Designing a nanobody against an acidic strand edge

A protein surface that mixes carboxylates with aromatic rings poses a double problem: a binder must accommodate charges that are costly to strip of water while covering nonpolar groups close beside them. Such a site, formed of strands, an adjoining loop and parts of helices, lay on a type I restriction enzyme R protein N-terminal domain-containing protein from Crocinitomicaceae. All structures and binding effects here were computed rather than measured, and may be mistaken.

Target sequence: MLTPLNFPKTALKLSKKGEEIYVWDVFRKKKLLLTPEEWVRQHILHFLVEHKEVPLPLIAAEYPIEVNKMVRRCDGVIFNREGKAIAIIECKAPKIKLNEAVLHQIAQYNFKLRVQWLILTNGLQTITAFVDQKSGAIQYFEEIPSYQEMTK

Starting nanobody: QVQLQESGGGLVQAGGSLRLSCTYSGQTFLISDIGWFRQAPGKERETVATIDWSDGGTQYADAVKGRFTISRDNAKDTVYLEMNSLKPEDTAVYYCASSRLIRPGRERYNWGQGTQVTVSS

Co-folded model of the target and the binder:
Amino acid sequence: MLTPLNFPKTALKLSKKGEEIYVWDVFRKKKLLLTPEEWVRQHILHFLVEHKEVPLPLIAAEYPIEVNKMVRRCDGVIFNREGKAIAIIECKAPKIKLNEAVLHQIAQYNFKLRVQWLILTNGLQTITAFVDQKSGAIQYFEEIPSYQEMTK
Amino acid sequence: QVQLQESGGGLVQAGGSLRLSCTYSGQTFLISDIGWFRQAPGKERETVATIDWSDGGTQYADAVKGRFTISRDNAKDTVYLEMNSLKPEDTAVYYCASSRLIRPGRERYNWGQGTQVTVSS
């Protein structure tokens, strides 16, 4: 069942095969099974492009980031124009509650991956953090910043 | 949202002392700064003292430096303002307020209801 989310509506290309719903993923250029988590991922990534001015070519879905032999497949990644990852997006299904402990855990991975911004969402609640790359200190924001704000 | 509740105001003679308390609750991880502001009758609200939420750094208005002390007790979810050597010009409604970051360079404040401090000569 597709839960209504707290993101603006976006024009997803859906198709049905039997009882399964598929979505055309413009980021990975393929059809994907529309799971509850994929539903959230599609909404946040389209929101970033459509409402936060993230250029489509600078956002990737399910992208591996490697630093010092540590590899993490991230639900989404935003790059600056030099090709450096500047934000990691982590998606949870809408039924999964978000809390500060989960956010702290993921922010520690961002610090190790040398990525400044974290956006954690279950489609109903979204938490945004900036991780100081020198100290690891975390600053929380109520809203998702624009692409320009993330690159400053 | 963060909820704030002030207490500890009252009437005190000049030279006296008073401690204000501000209990906070809710989404406290969003707090960027927390502190005390005051508004005397016919005047604009002004900053008294603030604490940086992340590193505990304090800032004071010039008019209260050396007389007022702001502190935070995490175990009680409370911020205090110790006011010493009170003067009649300290008479005001004192507000607890916290800021939160909306986006880089954009802040919003949540305000308590205020507590009256009156300093008689």
């Amino acid at each position: 069942m597709l839960t209504p989310l707290n993101f603006p509506k976006t024009a997803l290309k859906l198709s049905k095969k039997g009882e399964e719903i598929y979505v055309w993923d413009v980021f990975r250029k393929k059809k994907l099974l529309l799971t509850p988590e994929e539903w959230v991922r599609q909404h946040i990534l389209h929101f970033l492009v459509e409402h936060k001015e993230v250029p489509l070519p600078l956002i990737a879905a399910e992208y591996p980031i490697e630093v010092n032999k540590m590899v993490r497949r991230c639900d989404g990644v935003i790059f600056n124009r030099e090709g450096k990852a500047i934000a990691i997006i982590e998606c949870k299904a809408p039924k999964i509650k978000l809390n500060e402990a989960v956010l702290h855990q993921i922010a520690q991975y961002n610090f190790k991956l040398r990525v400044q911004w974290l956006i954690l969402t279950n489609g109903l609640q979204t938490i945004t953090a900036f991780v100081d790359q020198k100290s690891g200190a975390i600053q929380y924001f109520e809203e998702i910043p624009s692409y320009q704000e993330m690159t400053k | 949202q963060v909820q704030l509740q002030e207490s500890g105001g009252g009437l005190v003679q000049a030279g006296g002392s008073l401690r204000l308390s501000c209990t906070y609750s809710g989404q406290t991880f969003l707090i960027s700064d927390i502190g005390w502001f005051r508004q005397a009758p016919g005047k604009e609200r002004e900053t008294v003292a603030t604490i940086d939420w992340s590193d505990g750094g304090t800032q004071y208005a010039d008019a209260v430096k050396g007389r007022f002390t702001i502190s935070r007790d995490n175990a009680k979810d409370t911020v205090y303002l110790e006011m010493n050597s009170l003067k009649p010009e300290d008479t005001a409604v004192y507000y607890c307020a916290s800021s939160r970051l909306i986006r880089p360079g954009r802040e919003r404040y949540n305000w308590g209801q205020g507590t009256q401090v009156t300093v008689s000569s």

Residues are numbered sequentially along each chain, not by an antibody scheme. In the starting model, the binder's CDR3 ran alongside target residues Gln139 to Glu143 and reached Glu149, while Phe29 of CDR1 lay against the target's Glu100 and Tyr140. Each trial altered the best design so far, called the parent sequence, and all substitutions were in the binder.

Trial 1. L101V and I102L changed two neighbors in CDR3. Leu101 had rested against the target's Gln139 and Phe141, and Ile102 against Glu142 and Glu143; their backbones were hydrogen-bonded to those of Glu142 and Glu143, respectively. The variant's predicted affinity came out far behind the parent's, and no reliable complex emerged. Shortening one side chain and moving the branch point of the other may have disturbed the backbone pairing, but their effects could not be separated.

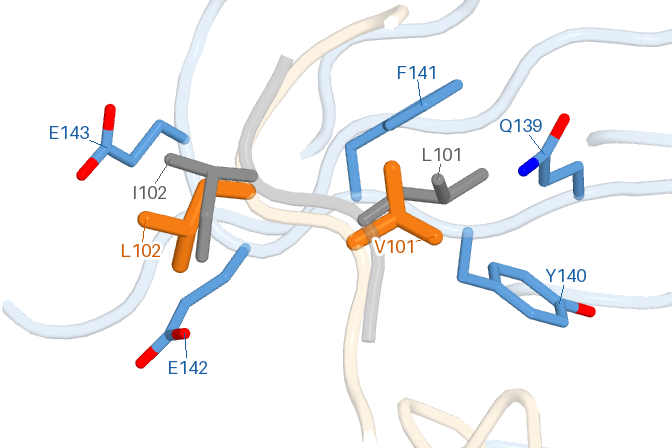
L101V and I102L near target residues Gln139 to Glu143, with old side chains in gray, new ones in orange and the target's residues in blue. In every panel, a dashed line is a polar contact in that particular model; the text goes by what most predictions agree on, which may be fewer bonds.

Trial 2. D52R reversed the charge of a CDR2 residue that had no persistent contact with the target. With D52R in place, the binder was predicted to outbind its parent, and the substitution was carried forward. Arg52 made no lasting contact either, so the interface did not explain the gain. A more positive binder might suit an acidic site, or the loop might have been better supported.

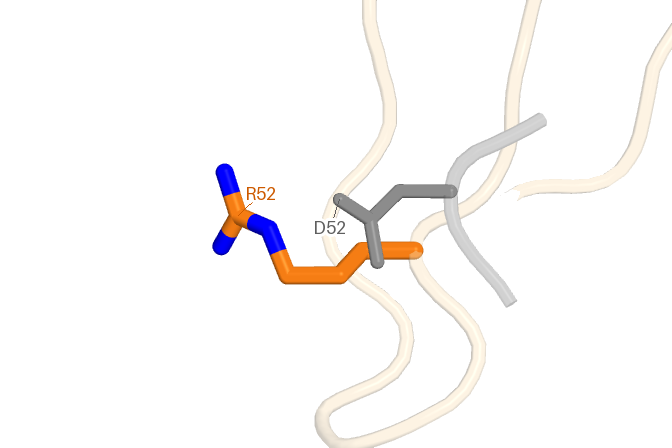
D52R, with no target residue close enough to be drawn.

Trial 3. S32P, S54F and R106E altered all three CDRs. Ser32 had grazed the target's Gln139, Ser54 had grazed Ile138, and Arg106 had no regular partner on the target. The substitutions rendered the binder far less sticky in the prediction, leaving its placement uncertain. Proline restricts the backbone and phenylalanine needs much more room than serine, so either could have disrupted the rim of the interface.

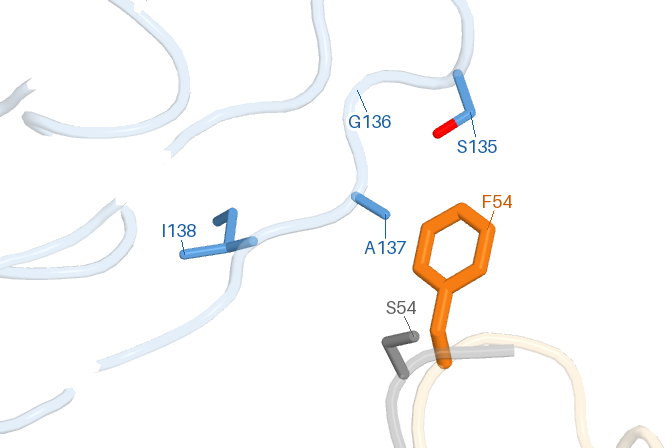
S54F laid onto the parent's pose, beside target residues Ser135 to Ile138.

Trial 4. S32P and D33F in CDR1 were combined with R52D, which restored the original aspartate. Of the old residues, only Ser32 had reached the target, brushing Gln139. Of the two designs, the better predicted binder was the parent, by a wide margin; the variant found no convincing position. Undoing D52R probably cost something, and proline at 32 again fell under suspicion, although it had not been tested alone.

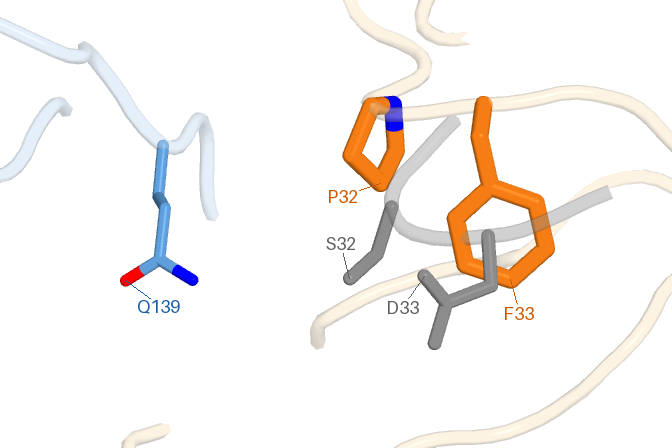
S32P and D33F near the target's Gln139.

Trial 5. S32A removed the hydroxyl from the serine near the target's Gln139, and P104L replaced a CDR3 proline nestled against Trp117, Phe141 and Glu149. The variant was judged probably much looser than the parent, and could not be placed with confidence. Proline both fixes a loop's shape and fits well against aromatic rings, so its loss was a plausible cause, though S32A could have contributed.

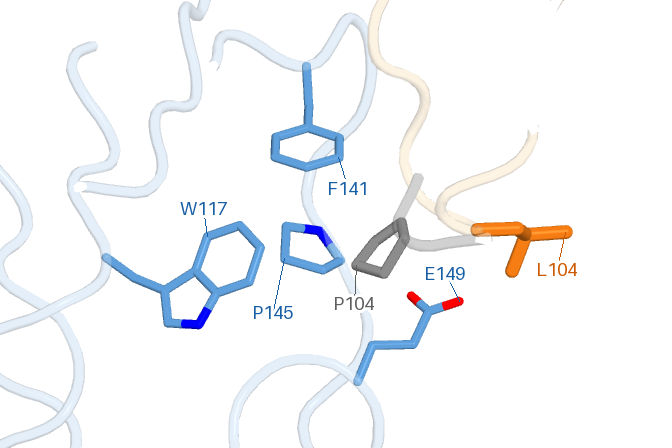
P104L laid onto the parent's pose, among the target's Trp117, Phe141, Pro145 and Glu149.

Trial 6. L101R and P104R put arginines in place of the two CDR3 residues that shared the target's Phe141; Leu101 had also touched Gln139, and Pro104 had touched Trp117 and Glu149. The computed affinity fell far behind the parent's, with no dependable binding geometry. Despite the nearby glutamates, long charged side chains apparently made poor substitutes on this largely nonpolar patch.

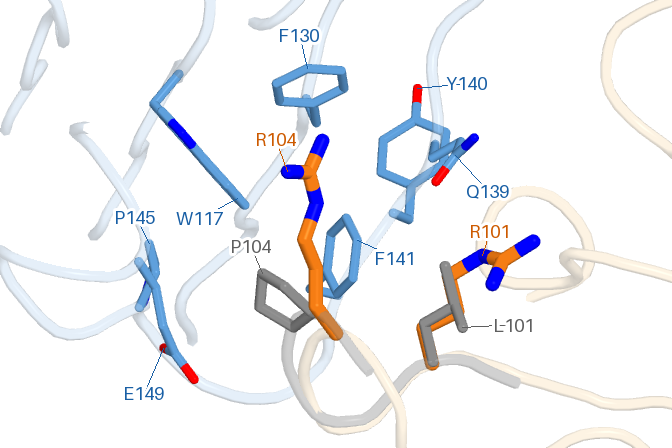
L101R and P104R near the target's Trp117, Gln139, Phe141, Pro145 and Glu149.

Trial 7. L101I reshaped the side chain lying on the target's Gln139 and Phe141, and I102S shrank the one lying on Glu142 and Glu143. With both in place, the binder was expected to underperform its parent. Ile101 kept the leucine's contacts, whereas Ser102 kept only the backbone hydrogen bond to Glu143. The binder's Phe29 also lost a contact it had made in the parent with the target's Leu103. The lost packing pointed toward the serine, without isolating it.

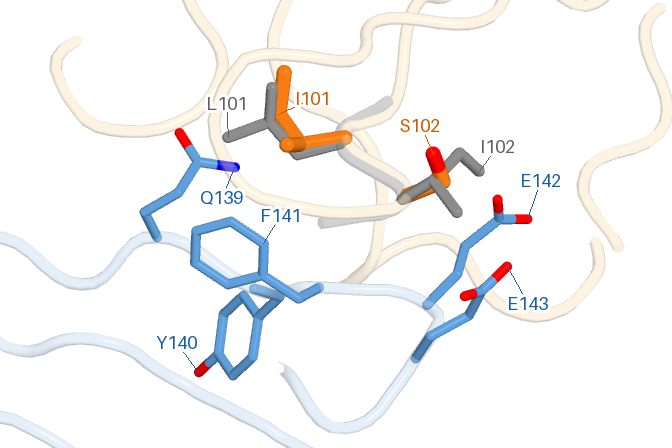
L101I and I102S along target residues Gln139 to Glu143.

Trial 8. W53S in CDR2 accompanied I102V and R106D in CDR3. Ile102 had lain against the target's Glu142 and Glu143, while Trp53 and Arg106 had no consistent target contact. Together the substitutions made the modelled binder stickier, and all three entered the parent sequence. Val102 retained its backbone bond and packing with Glu143 but no longer leaned on Glu142; Ser53 and Asp106 did not engage the target. The binder's Phe29 lost contact with the target's Glu100 and Leu103, and Arg100 lost its packing against Glu142 while keeping their salt bridge. These contacts did not account for the gain. It came despite a more negative binder, so net charge alone was a poor guide.

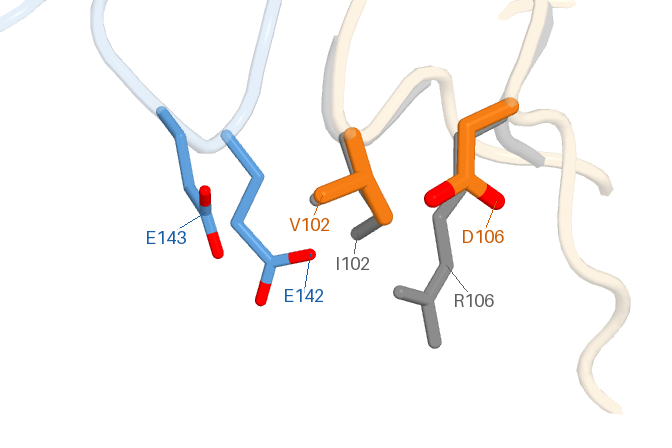
I102V and R106D, with the target's Glu142 and Glu143.

Trial 9. L101Y introduced an aromatic ring where leucine had met the target's Gln139 and Phe141. Neither design was clearly the better predicted binder, and the parent was retained. Tyr101 preserved both contacts and the backbone bond to Glu142. In CDR1, Phe29 regained the target's Glu100 and Leu30 reached Phe141. The position evidently had room for a ring, but the added contacts brought no discernible advantage.

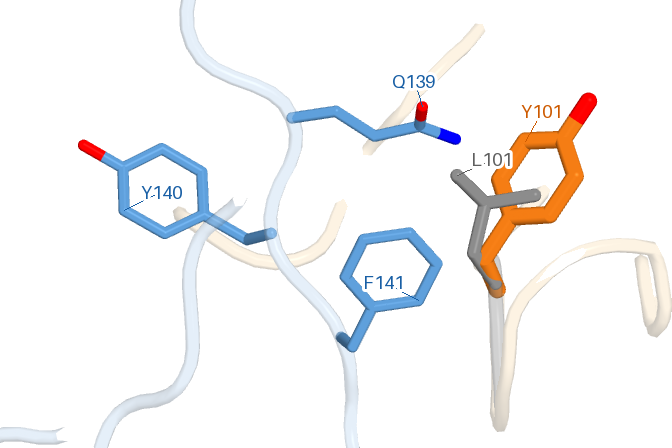
L101Y beside the target's Gln139, Tyr140 and Phe141.

Trial 10. L101Q made the residue on the target's Gln139 and Phe141 polar, and R103H replaced a CDR3 arginine that had formed salt bridges with Glu143 and Glu149. The variant was predicted to bind more loosely than the parent. Gln101 kept the leucine's contacts. His103 touched and hydrogen-bonded to Glu149, but both salt bridges were gone. Histidine is shorter than arginine and mostly uncharged, which offered a likely reason, although a polar amide against Phe141 may also have been costly.

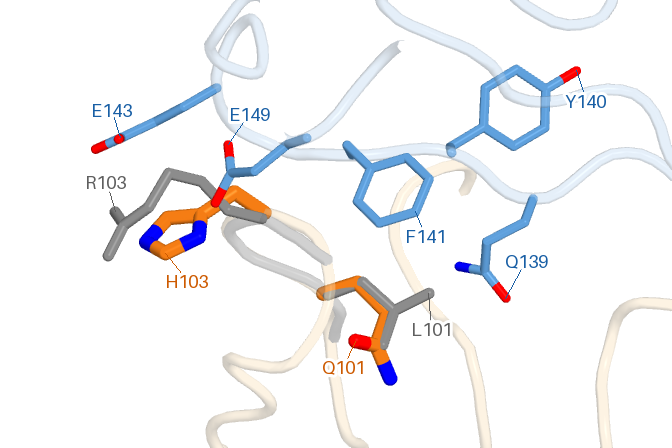
L101Q and R103H with the target's Gln139, Phe141, Glu143 and Glu149.

Trial 11. F29M, R100E and L101I were made together. Phe29 had lain against the target's Ile127 and Tyr140, Arg100 had paired with Glu142, and Leu101 had covered Gln139 and Phe141. Predicted affinity came out far behind the parent's, and no trustworthy complex was obtained. Turning a salt bridge into two opposed carboxylates was the likeliest cause, particularly as isoleucine had kept the contacts at 101 in trial 7. The other substitutions were not thereby cleared.

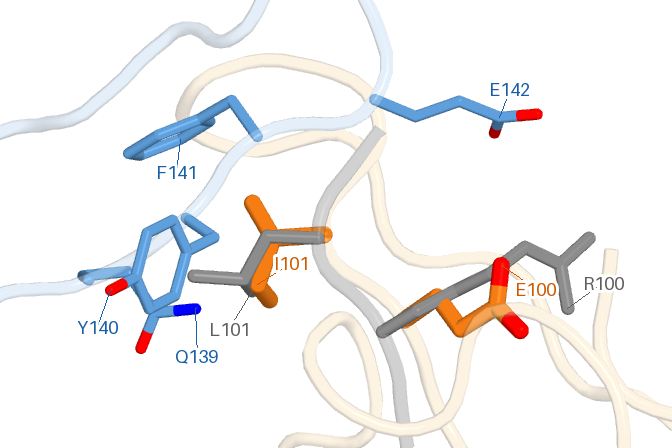
L101I and R100E near target residues Gln139 to Glu142.

Trial 12. F29L and L101F exchanged aromatic and aliphatic side chains between the position facing the target's Ile127 and Tyr140 and that facing Gln139 and Phe141. With this pair in place, the binder was predicted roughly to match the parent, which was kept. Leu29 held the old contacts and added the target's Glu100, Phe101 reproduced the leucine's, and the binder's Leu30 gained Phe141. Both positions seemed to accept either kind of hydrophobic group, although opposing effects might have cancelled.

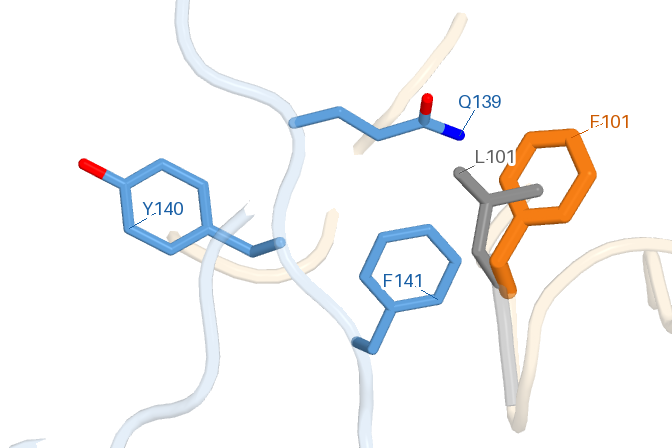
L101F beside the target's Gln139, Tyr140 and Phe141.

Trial 13. V102G removed the side chain from the residue that lay against the target's Glu143 and hydrogen-bonded to its backbone. This single substitution left the binder far less sticky by prediction, with no well-defined position on the target. Glycine can form the same backbone bond, but it offers no side-chain packing and is much more flexible. Valine and isoleucine, branched at the β-carbon, favor an extended backbone; the result suggested that they held this segment ready to pair, consistent with the poorer variants containing leucine or serine here.

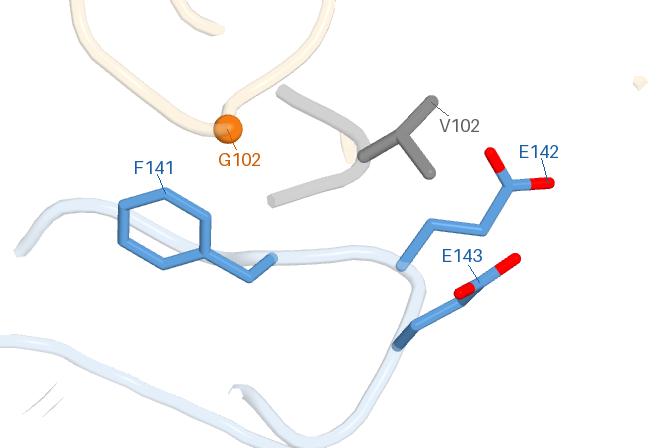
V102G laid onto the parent's pose, beside the target's Phe141, Glu142 and Glu143.

Trial 14. F29L was paired with T58I in CDR2. Phe29 had touched the target's Ile127 and Tyr140, and Thr58 had made no sustained contact. Of the two designs, the better predicted binder was the variant, which became the parent. Leu29 again added Glu100 to its partners, while Ile58 did not engage the target. Leucine may have fitted this patch better, but F29L had brought no net gain alongside L101F, so an indirect contribution from T58I remained possible.

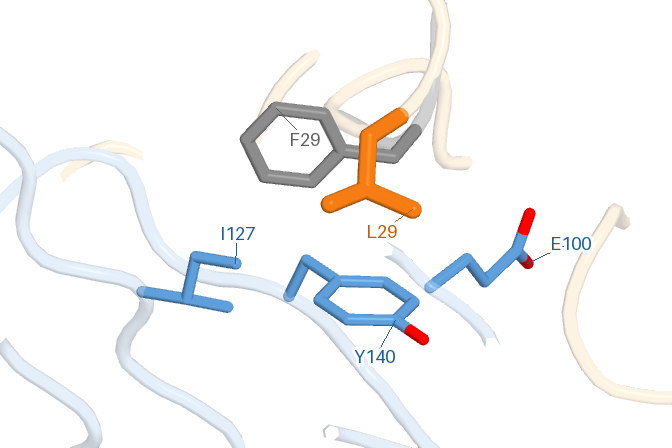
F29L against the target's Glu100, Ile127 and Tyr140.

Trial 15. L29Y returned a ring, now bearing a hydroxyl, to the position touching the target's Glu100, Ile127 and Tyr140. The variant's modelled binding was about the same as the parent's, and leucine stayed. Tyr29 kept Ile127 and Tyr140 but lost Glu100, and the binder's Pro104 lost the target's Pro145. Neither lost contact appeared essential; covering Ile127 and Tyr140 probably mattered more than the exact side chain used.

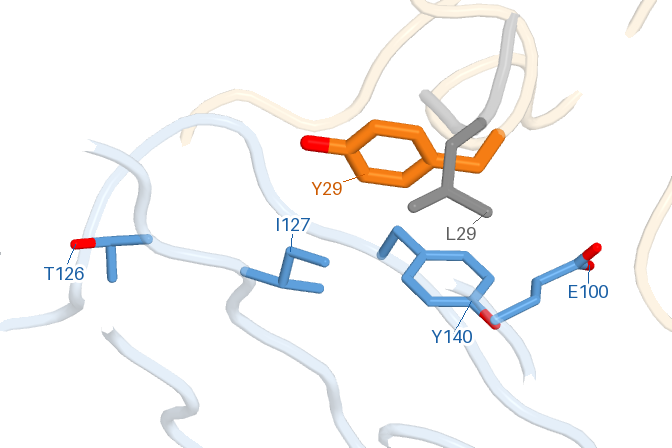
L29Y with the target's Glu100, Thr126, Ile127 and Tyr140.

Trial 16. L30A, S54D and L101F touched each CDR. Leu30 had rested on the target's Tyr140 and Glu142, Ser54 had skimmed Ala137 and Ile138, and Leu101 had met Gln139 and Phe141. The computed affinity came out far behind the parent's. Ala30 made only glancing contacts with Tyr140, Phe141 and Glu142, and Asp54 had no stable partner. Phe101 kept Phe141 and its backbone bond but lost Gln139, while the binder's Arg100 gained packing against Glu142. Since aromatic residues at 101 had been tolerated earlier, the lost bulk at 30 or the new charge at 54 seemed more likely responsible.

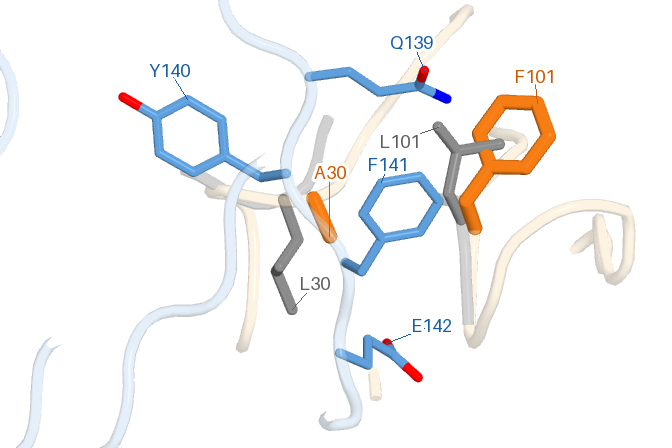
L101F and L30A near target residues Gln139 to Glu142.

The best design was therefore that of trial 14, carrying F29L, D52R, W53S, T58I, I102V and R106D. It was predicted to bind far better than the starting nanobody, with a confidently modelled interface.

Final sequence: QVQLQESGGGLVQAGGSLRLSCTYSGQTLLISDIGWFRQAPGKERETVATIRSSDGGIQYADAVKGRFTISRDNAKDTVYLEMNSLKPEDTAVYYCASSRLVRPGDERYNWGQGTQVTVSS

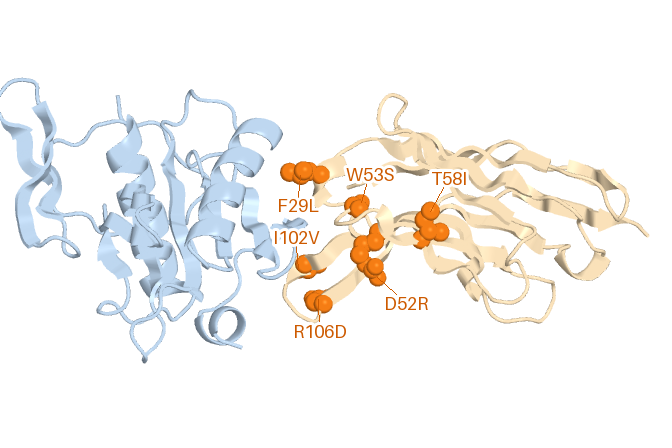
The final complex, with the target in pale blue, the binder in pale orange and side chains that differ from the start as orange spheres.

For this target, the predictions favored a CDR3 whose residues 101 and 102 paired with the backbone of the target's Glu142 and Glu143. Position 101 suited leucine or an aromatic ring against Gln139 and Phe141, and position 102 a β-branched hydrophobic residue. The binder's Arg100 and Arg103 answered the target's Glu142, Glu143 and Glu149, while its Pro104 fitted against Trp117 and Phe141. In CDR1, the predictions favored leucine or an aromatic residue at 29 over the target's Ile127 and Tyr140, with Leu30 beside it on Tyr140 and Glu142. The clearest thing to avoid was glycine at 102. Combined substitutions also cautioned against replacing either interface arginine or Pro104, putting polar groups at 101, shrinking Leu30, or altering the serines at 32 and 54. Four of the six retained substitutions made no steady contact with the target, so positions outside the interface also merited testing.